User: How can an antibody grip a site on human SH3BGRL that mixes charged helical residues with loops of small polar and hydrophobic ones?
Target: VIRVYIASSSGSTAIKKKQQDVLGFLEANKIGFEEKDIAANEENRKWMRENVPENSRPATGYPLPPQIFNESQYRGDYDAFFEARENNAVYAFLGLTAPPGSKEAEVQAKQQA
Starting Fv: VH: EVQLVESGAEVKKPGSSVKVSCKASGGTFSSYAISWVRQAPGQGPEWMGGIIPILGIAKYAPKFQGRVTITADDFAGTVYMELSSLRSEDTAMYYCARDSSGWYEFDYWGKGTTVTVSS VL: QSVLTQPPSVSAAPGQKVTISCSGSSSNIGNNYVSWYQQLPGTAPKLLIYENNKRPSGIPDRFSGSKSGTSATLGITGLQTGDEANYYCGTWDSSLSNYVVFGGGTKLTVL

Here is the predicted structure of the unmutated complex.
Amino acid sequence: VIRVYIASSSGSTAIKKKQQDVLGFLEANKIGFEEKDIAANEENRKWMRENVPENSRPATGYPLPPQIFNESQYRGDYDAFFEARENNAVYAFLGLTAPPGSKEAEVQAKQQA
Amino acid sequence: EVQLVESGAEVKKPGSSVKVSCKASGGTFSSYAISWVRQAPGQGPEWMGGIIPILGIAKYAPKFQGRVTITADDFAGTVYMELSSLRSEDTAMYYCARDSSGWYEFDYWGKGTTVTVSS
Amino acid sequence: QSVLTQPPSVSAAPGQKVTISCSGSSSNIGNNYVSWYQQLPGTAPKLLIYENNKRPSGIPDRFSGSKSGTSATLGITGLQTGDEANYYCGTWDSSLSNYVVFGGGTKLTVL
Repeated sequence: VIRVYIASSSGSTAIKKKQQDVLGFLEANKIGFEEKDIAANEENRKWMRENVPENSRPATGYPLPPQIFNESQYRGDYDAFFEARENNAVYAFLGLTAPPGSKEAEVQAKQQA
Repeated sequence: EVQLVESGAEVKKPGSSVKVSCKASGGTFSSYAISWVRQAPGQGPEWMGGIIPILGIAKYAPKFQGRVTITADDFAGTVYMELSSLRSEDTAMYYCARDSSGWYEFDYWGKGTTVTVSS
Repeated sequence: QSVLTQPPSVSAAPGQKVTISCSGSSSNIGNNYVSWYQQLPGTAPKLLIYENNKRPSGIPDRFSGSKSGTSATLGITGLQTGDEANYYCGTWDSSLSNYVVFGGGTKLTVL
């Protein structure tokens, strides 16, 4: 299952929009996911901190939501998600198989040629 | 070049409140956790609580729950701590401290400010 | 009475080694990172060790940290008179409220 770590209490407009972009995309494409709120649950915040790779953290400060996992496997942050979406590679980014007949499945088929 | 500067020393009467500020400079203010740690004379440090401004998360030690409020002003680059219902036991040095790792491990400390509670 | 227990004092001669213990529980040291702080007289605490055994930039390798079970240890080798200070352990306590706790401190005297 896809797990998206978010902060429901963030005062940052940028973070709010990034979180909504990720969640909205998953909903629109009927991709099953769980929200993990790091503001409401300290265990979620601790887990996110422990499982975002060090090379994917900012040089200083905290890794910022949204952070995207498939089960326990780290997939990336918003920038990685955005780049995957721009390249029609979101299912691959999430560690999922693209639906047959989708733009992503077509792109993947062309790349194998 | 991270710097944390607390506001000036305060002398307060029992039952009143004190509000101490901590101005942070160097680096991105809102992405760090800033905590308040106090130290009474001859005692070890005592964590009061902390805030992560960009996430809107404030946490407080159980001992201070209900008496302490920690807030941030992103435009001023400043974190505030307000401690109410002051008692003589609240006389201490109050530090602000920055956590850069996300594990509440404080790599930068202000010089501290004294709050004295006496009649 | 600190949640984390440290010996009140330790001493050794210049050039020698000391260890300072910090005892806690499964809700703090057992499951969370331990940090260590040095406080010289009249100064704010200074981070010596983070994430159990890592040193910030500028901290010499004669300072070391370790953790086993619910106990943590700060090691200092090659003692210098400038190491005379109070030393505190700190960690996250993940019980009811999830909060930071410190030890009561250990005064190191270099004789």

Model: It has to repay the cost of displacing water by pairing charges, satisfying hydrogen bonds and covering nonpolar surface. All structures and binding changes here are computed, with none confirmed by experiment. Numbering is sequential along each chain; binder residues are marked VH or VL, and the rest belong to the target. Each design is compared with the reference, the best so far, initially the starting Fv.

User: Would you expect VH Glu105 to Tyr, VL Asn98 to Ala and VL Val100 to Glu to loosen the binder's hold?

Model: Yes, the predicted hold loosens. Neither this design nor the start can be placed reliably on the target, so contacts cannot explain these CDR-H3 and CDR-L3 mutations.

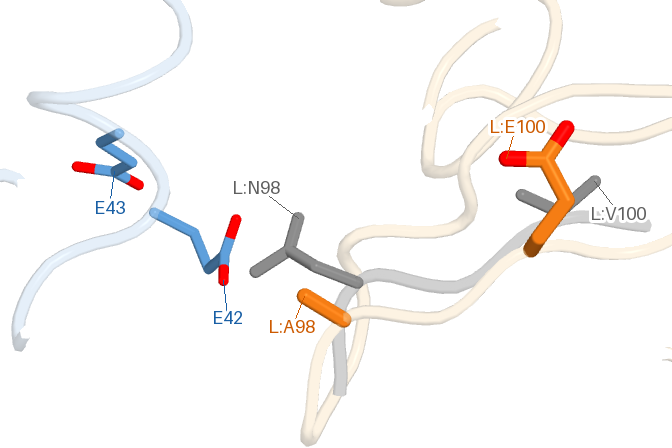
VL Asn98 to Ala and VL Val100 to Glu, with old side chains gray, new ones orange, and target Glu42 and Glu43 blue. Dashes in these pictures mark polar contacts in a single prediction; the text counts only contacts that most of the models share.

User: If the reference acquires VH Ser31 to Asn and VL Asn32 to Asp, which way does binding move?

Model: Upward, in the prediction, and this becomes the reference. A defined pose appears, with VL Asp32 in CDR-L1 forming a salt bridge to helical Lys46, despite the like charge of nearby Glu50. VH Asn31 in CDR-H1 brushes loop residues Thr60, Gly61, Tyr62 and Leu64. Charge pairing may help, but neither mutation is tested alone.

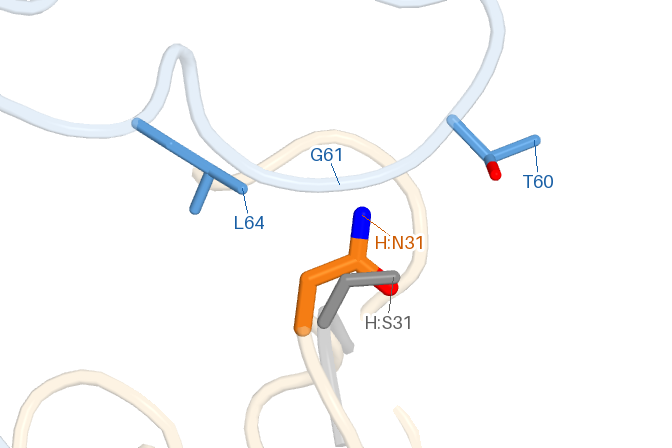
VH Ser31 to Asn, with target Thr60, Gly61 and Leu64.

User: Do VH Ile52 to Met and VL Ser94 to Arg bring about stronger binding?

Model: No, predicted binding weakens sharply, and the pose becomes uncertain. In the reference, VH Ile52 in CDR-H2 rests against Tyr62, while VL Ser94 has no lasting contact. Either longer side chain might disturb the fit.

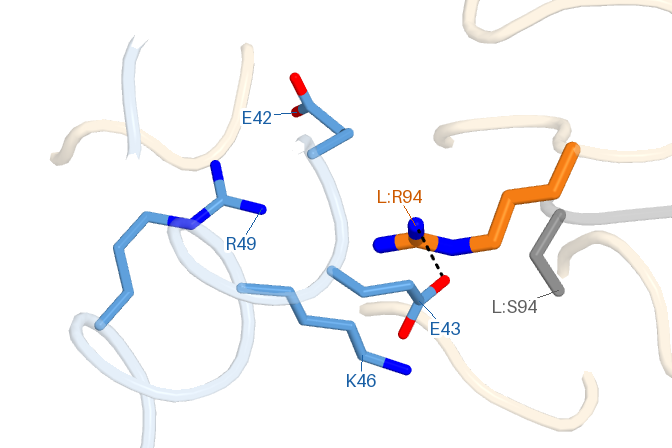
VL Ser94 to Arg, with target Glu42, Glu43, Lys46 and Arg49.

User: After VH Asn31 to Ser, VL Asn98 to Ala and VL Val100 to Glu, does binding go down?

Model: Yes, it is predicted to fall steeply, leaving no dependable pose. The mutations remove VH Asn31 from beside the target loop and VL Asn98 from against Glu42. VL Val100 has no stable contact to lose, though a charge there may be costly. Keeping VL Asp32 is evidently not enough.

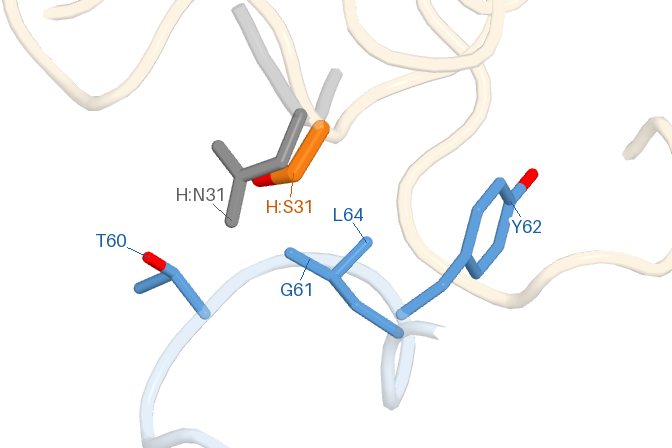
VH Asn31 to Ser, with target Thr60, Gly61, Tyr62 and Leu64.

User: Does VL Asn31 to Tyr do anything to binding at all?

Model: Not really, it is predicted to be neutral. A backbone hydrogen bond to Lys46 gives way to packing against that lysine and a hydrogen bond to Glu43. Meanwhile VH gains hydrogen bonds to Tyr62 and Gly11 but loses those to Ser9 and Ser10, so the exchanges may cancel.

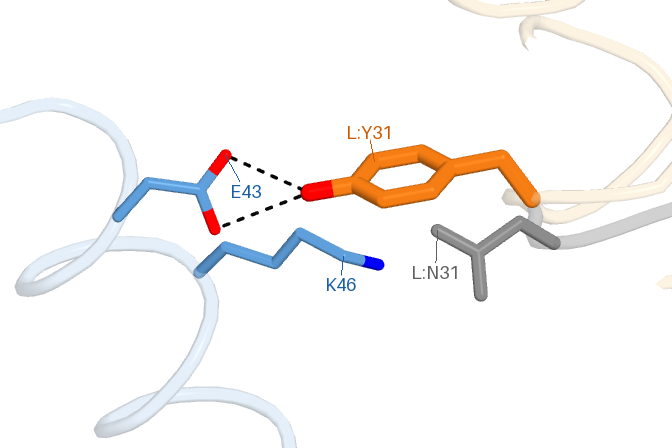
VL Asn31 to Tyr, with target Glu43 and Lys46.

User: Would you expect VH Asn31 to Ser, VL Asp32 to Asn and VL Asn98 to Glu to loosen the hold?

Model: Yes, the modelled hold loosens greatly, and no reliable pose remains. The two reversions undo the earlier gain, including the charge paired with Lys46. VL Glu98 also puts an acid where asparagine lies against Glu42, which plausibly adds repulsion.

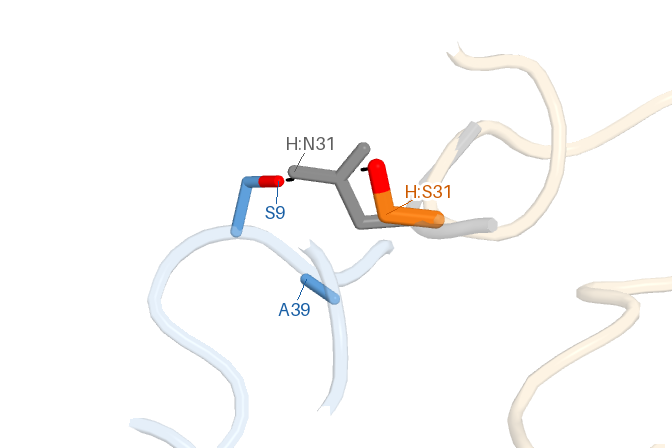
VH Asn31 to Ser, with the old binder laid onto the new pose and target Ser9 and Ala39 drawn.

User: Suppose the reference acquires VH Thr28 to Pro and VH Trp103 to Tyr. Where does binding move?

Model: Probably nowhere; the prediction stays flat. VH position 28 makes no steady contact either way. In CDR-H3, tyrosine lies against Arg49 and Glu50 as tryptophan does, and adds a hydrogen bond to the Arg49 backbone. Either aromatic ring seems able to cover these long side chains.

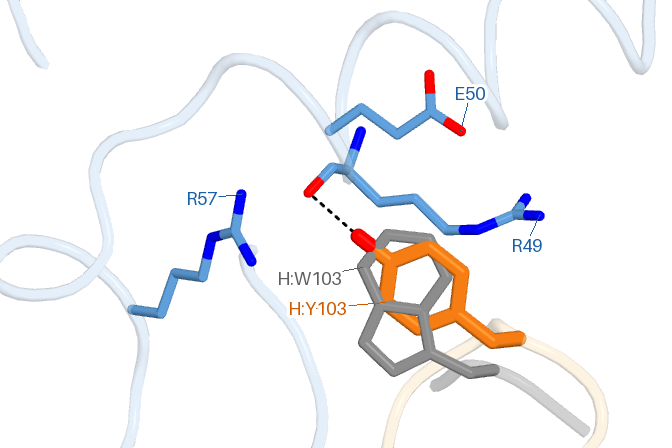
VH Trp103 to Tyr, with target Arg49, Glu50 and Arg57.

User: Does VH Ala58 to Thr give stronger binding than the reference?

Model: Yes, stronger binding is predicted, and the mutation is carried forward. Neither residue holds a contact with the target, so contacts do not explain the gain. Branched threonine might steady CDR-H2, but that is conjecture.

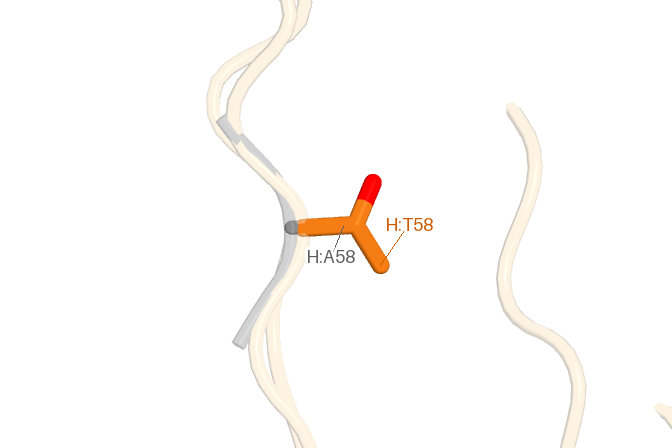
VH Ala58 to Thr, with no target residue close enough to draw.

User: After VL Gly90 to Ala, does binding drop?

Model: No, predicted binding stays level. This CDR-L3 position engages the target in neither form. Elsewhere, VH Ile54 gains contacts with Gly11 and Ser12, and VH Ile57 with Arg45, perhaps offsetting the loss of the VL Asp32 salt bridge to Lys46.

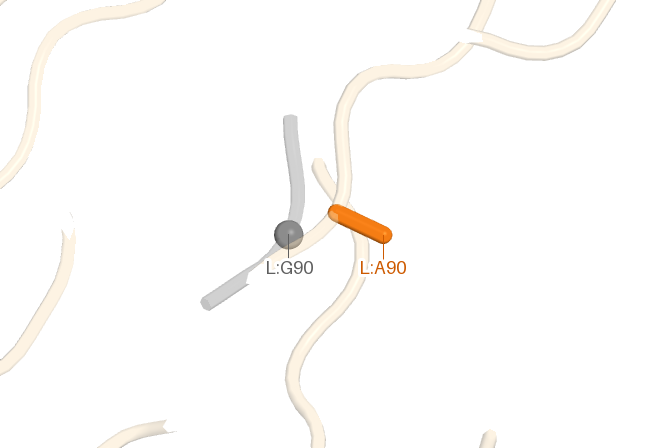
VL Gly90 to Ala, with no target residue near enough to show.

User: Do VH Ile54 to Asn and VL Asp32 to Tyr affect binding at all?

Model: Yes, they are predicted to weaken it. VH Asn54 keeps the contacts with Ser10 and Ile15 and hydrogen-bonds to Tyr62, but gives up isoleucine's packing against Leu64. VL Tyr32 leans on Lys46 without pairing its charge, and VL Asn31 loses its bond to that lysine. Reduced hydrophobic cover, a poorer grip on Lys46, or both could be responsible.

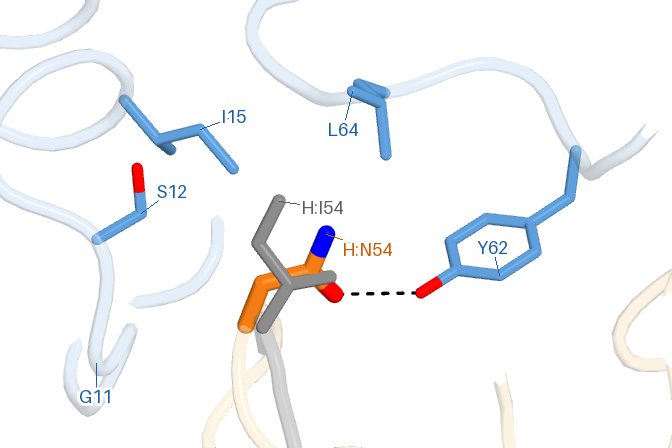
VH Ile54 to Asn, with target Gly11, Ser12, Ile15, Tyr62 and Leu64.

User: Would you expect VH Ile52 to Met and VL Lys54 to Arg to loosen the hold?

Model: No, the computed hold is about unchanged. Methionine keeps the Tyr62 contact and also reaches Arg45. In CDR-L2, arginine forms a salt bridge with Glu54, where lysine has no steady partner. Bridges also appear to Glu42 and Arg49 while the one to Lys46 disappears, so extra charge pairs need not add up to a gain.

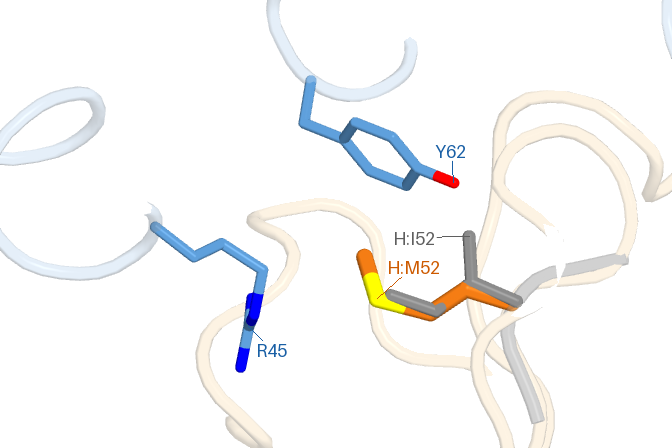
VH Ile52 to Met, with target Arg45 and Tyr62.

User: If the reference takes on VL Asn31 to Asp, which direction does binding go?

Model: Slightly upward, as predicted by the model, making this the new reference. Both residues form a backbone hydrogen bond to Lys46, so the contacts show no cause. A negative charge of similar size near that lysine may add a little attraction.

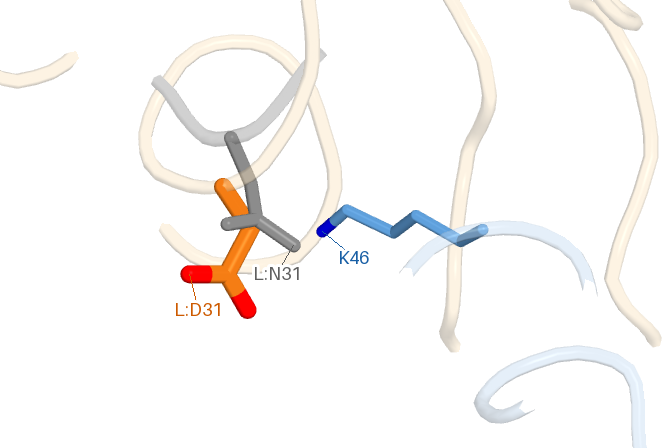
VL Asn31 to Asp, with target Lys46.

User: Do VH Ile52 to Met, VL Lys54 to Arg and VL Ser94 to Arg strengthen binding?

Model: No, predicted binding roughly matches the reference. VH Met52 settles against Arg45 and Tyr62, where isoleucine only grazes Arg45, and VL Arg54 turns a glancing contact with Glu54 into a salt bridge. VL Arg94, unlike serine, reaches the target and pairs with Glu43. Its closeness to positive Lys46, and VH Ile54 parting from Leu64, may cancel these gains. The earlier sharp loss with VH Met52 and VL Arg94 thus seems to depend on context.

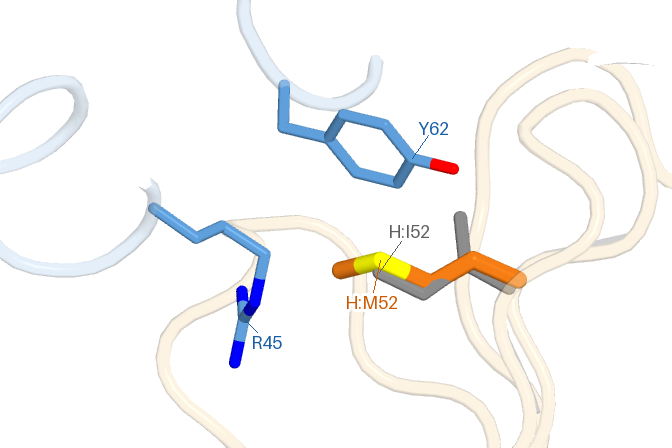
VH Ile52 to Met, shown with target Arg45 and Tyr62.

User: After VH Ser101 to Trp and VH Gly102 to Leu, does binding go down?

Model: Yes, it is predicted to go down. Both small CDR-H3 residues only skim Arg49, with glycine also near Tyr62. Tryptophan spreads across Arg49, Arg57, Tyr62 and Pro63, and leucine makes a backbone hydrogen bond to Arg49. However, VH Leu55 loses its packing with Ala7 and Tyr62, and VL Asn98 with Glu42, suggesting that the bulk displaces other loops.

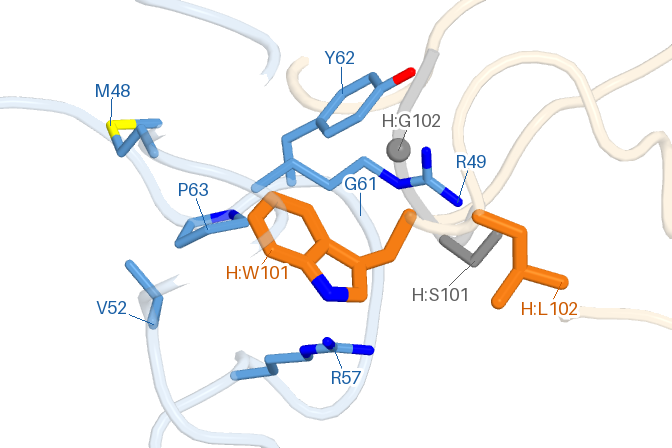
VH Ser101 to Trp and VH Gly102 to Leu, with target residues including Arg49, Arg57, Tyr62 and Pro63.

User: Do VL Asp31 to Tyr and VL Ser94 to Arg do anything to binding?

Model: Yes, they weaken it in the prediction. VL Tyr31 retains the backbone bond to Lys46, and VL Arg94 gains a salt bridge to Glu43. But VH Ile54 loses its bond to Ser10, VH Leu55 leaves Ala7, and VL Asn98 leaves Glu42. Those losses, or a less negative surface facing Lys46, may outweigh the new contacts.

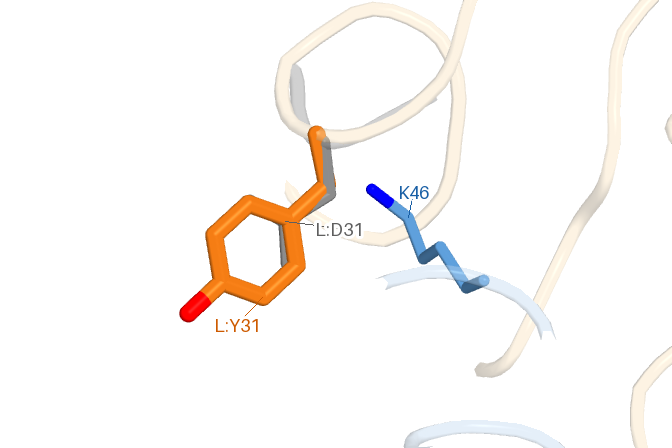
VL Asp31 to Tyr, with target Lys46.

User: Which design comes out best overall?

Model: The one carrying VH Ser31 to Asn, VH Ala58 to Thr, VL Asn31 to Asp and VL Asn32 to Asp. It is predicted to bind far better than the start, although its modelled interface is still weak.
Its sequence: VH: EVQLVESGAEVKKPGSSVKVSCKASGGTFSNYAISWVRQAPGQGPEWMGGIIPILGITKYAPKFQGRVTITADDFAGTVYMELSSLRSEDTAMYYCARDSSGWYEFDYWGKGTTVTVSS VL: QSVLTQPPSVSAAPGQKVTISCSGSSSNIGDDYVSWYQQLPGTAPKLLIYENNKRPSGIPDRFSGSKSGTSATLGITGLQTGDEANYYCGTWDSSLSNYVVFGGGTKLTVL

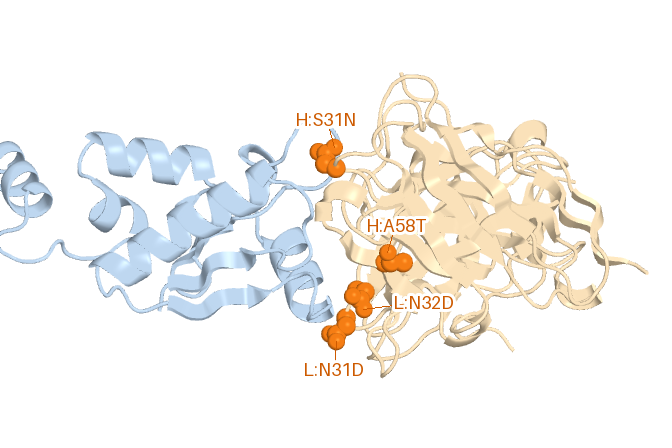
The final complex, with the target pale blue, the binder pale orange and side chains that differ from the start as orange spheres.

User: What does this target want from a binder?

Model: The predictions favor hydrophobic side chains against its loops: VH Ile54 on Ile15 and Leu64, VH Leu55 among Ala7, Ile38, Tyr62 and Pro65, and VH Ile57 on Ala39. Backbone hydrogen bonds to Ser9 and Ser10 accompany them, and VH Asn31 lies against Gly61 and Leu64. Threonine is favored at VH position 58, apparently indirectly.

On the helical side, they favor small acids at VL positions 31 and 32 near Lys46, and accept tryptophan or tyrosine at VH position 103 over Arg49. VL Trp92 and VL Asn98 cover Glu42.

They disfavor bulk at VH positions 101 and 102 together. Making VH Ile54 polar, or replacing VH Asn31, VL Asn98 or either CDR-L1 aspartate, also looks risky, though that evidence comes only from combined mutations. New salt bridges appear to offer little when existing contacts are lost in exchange.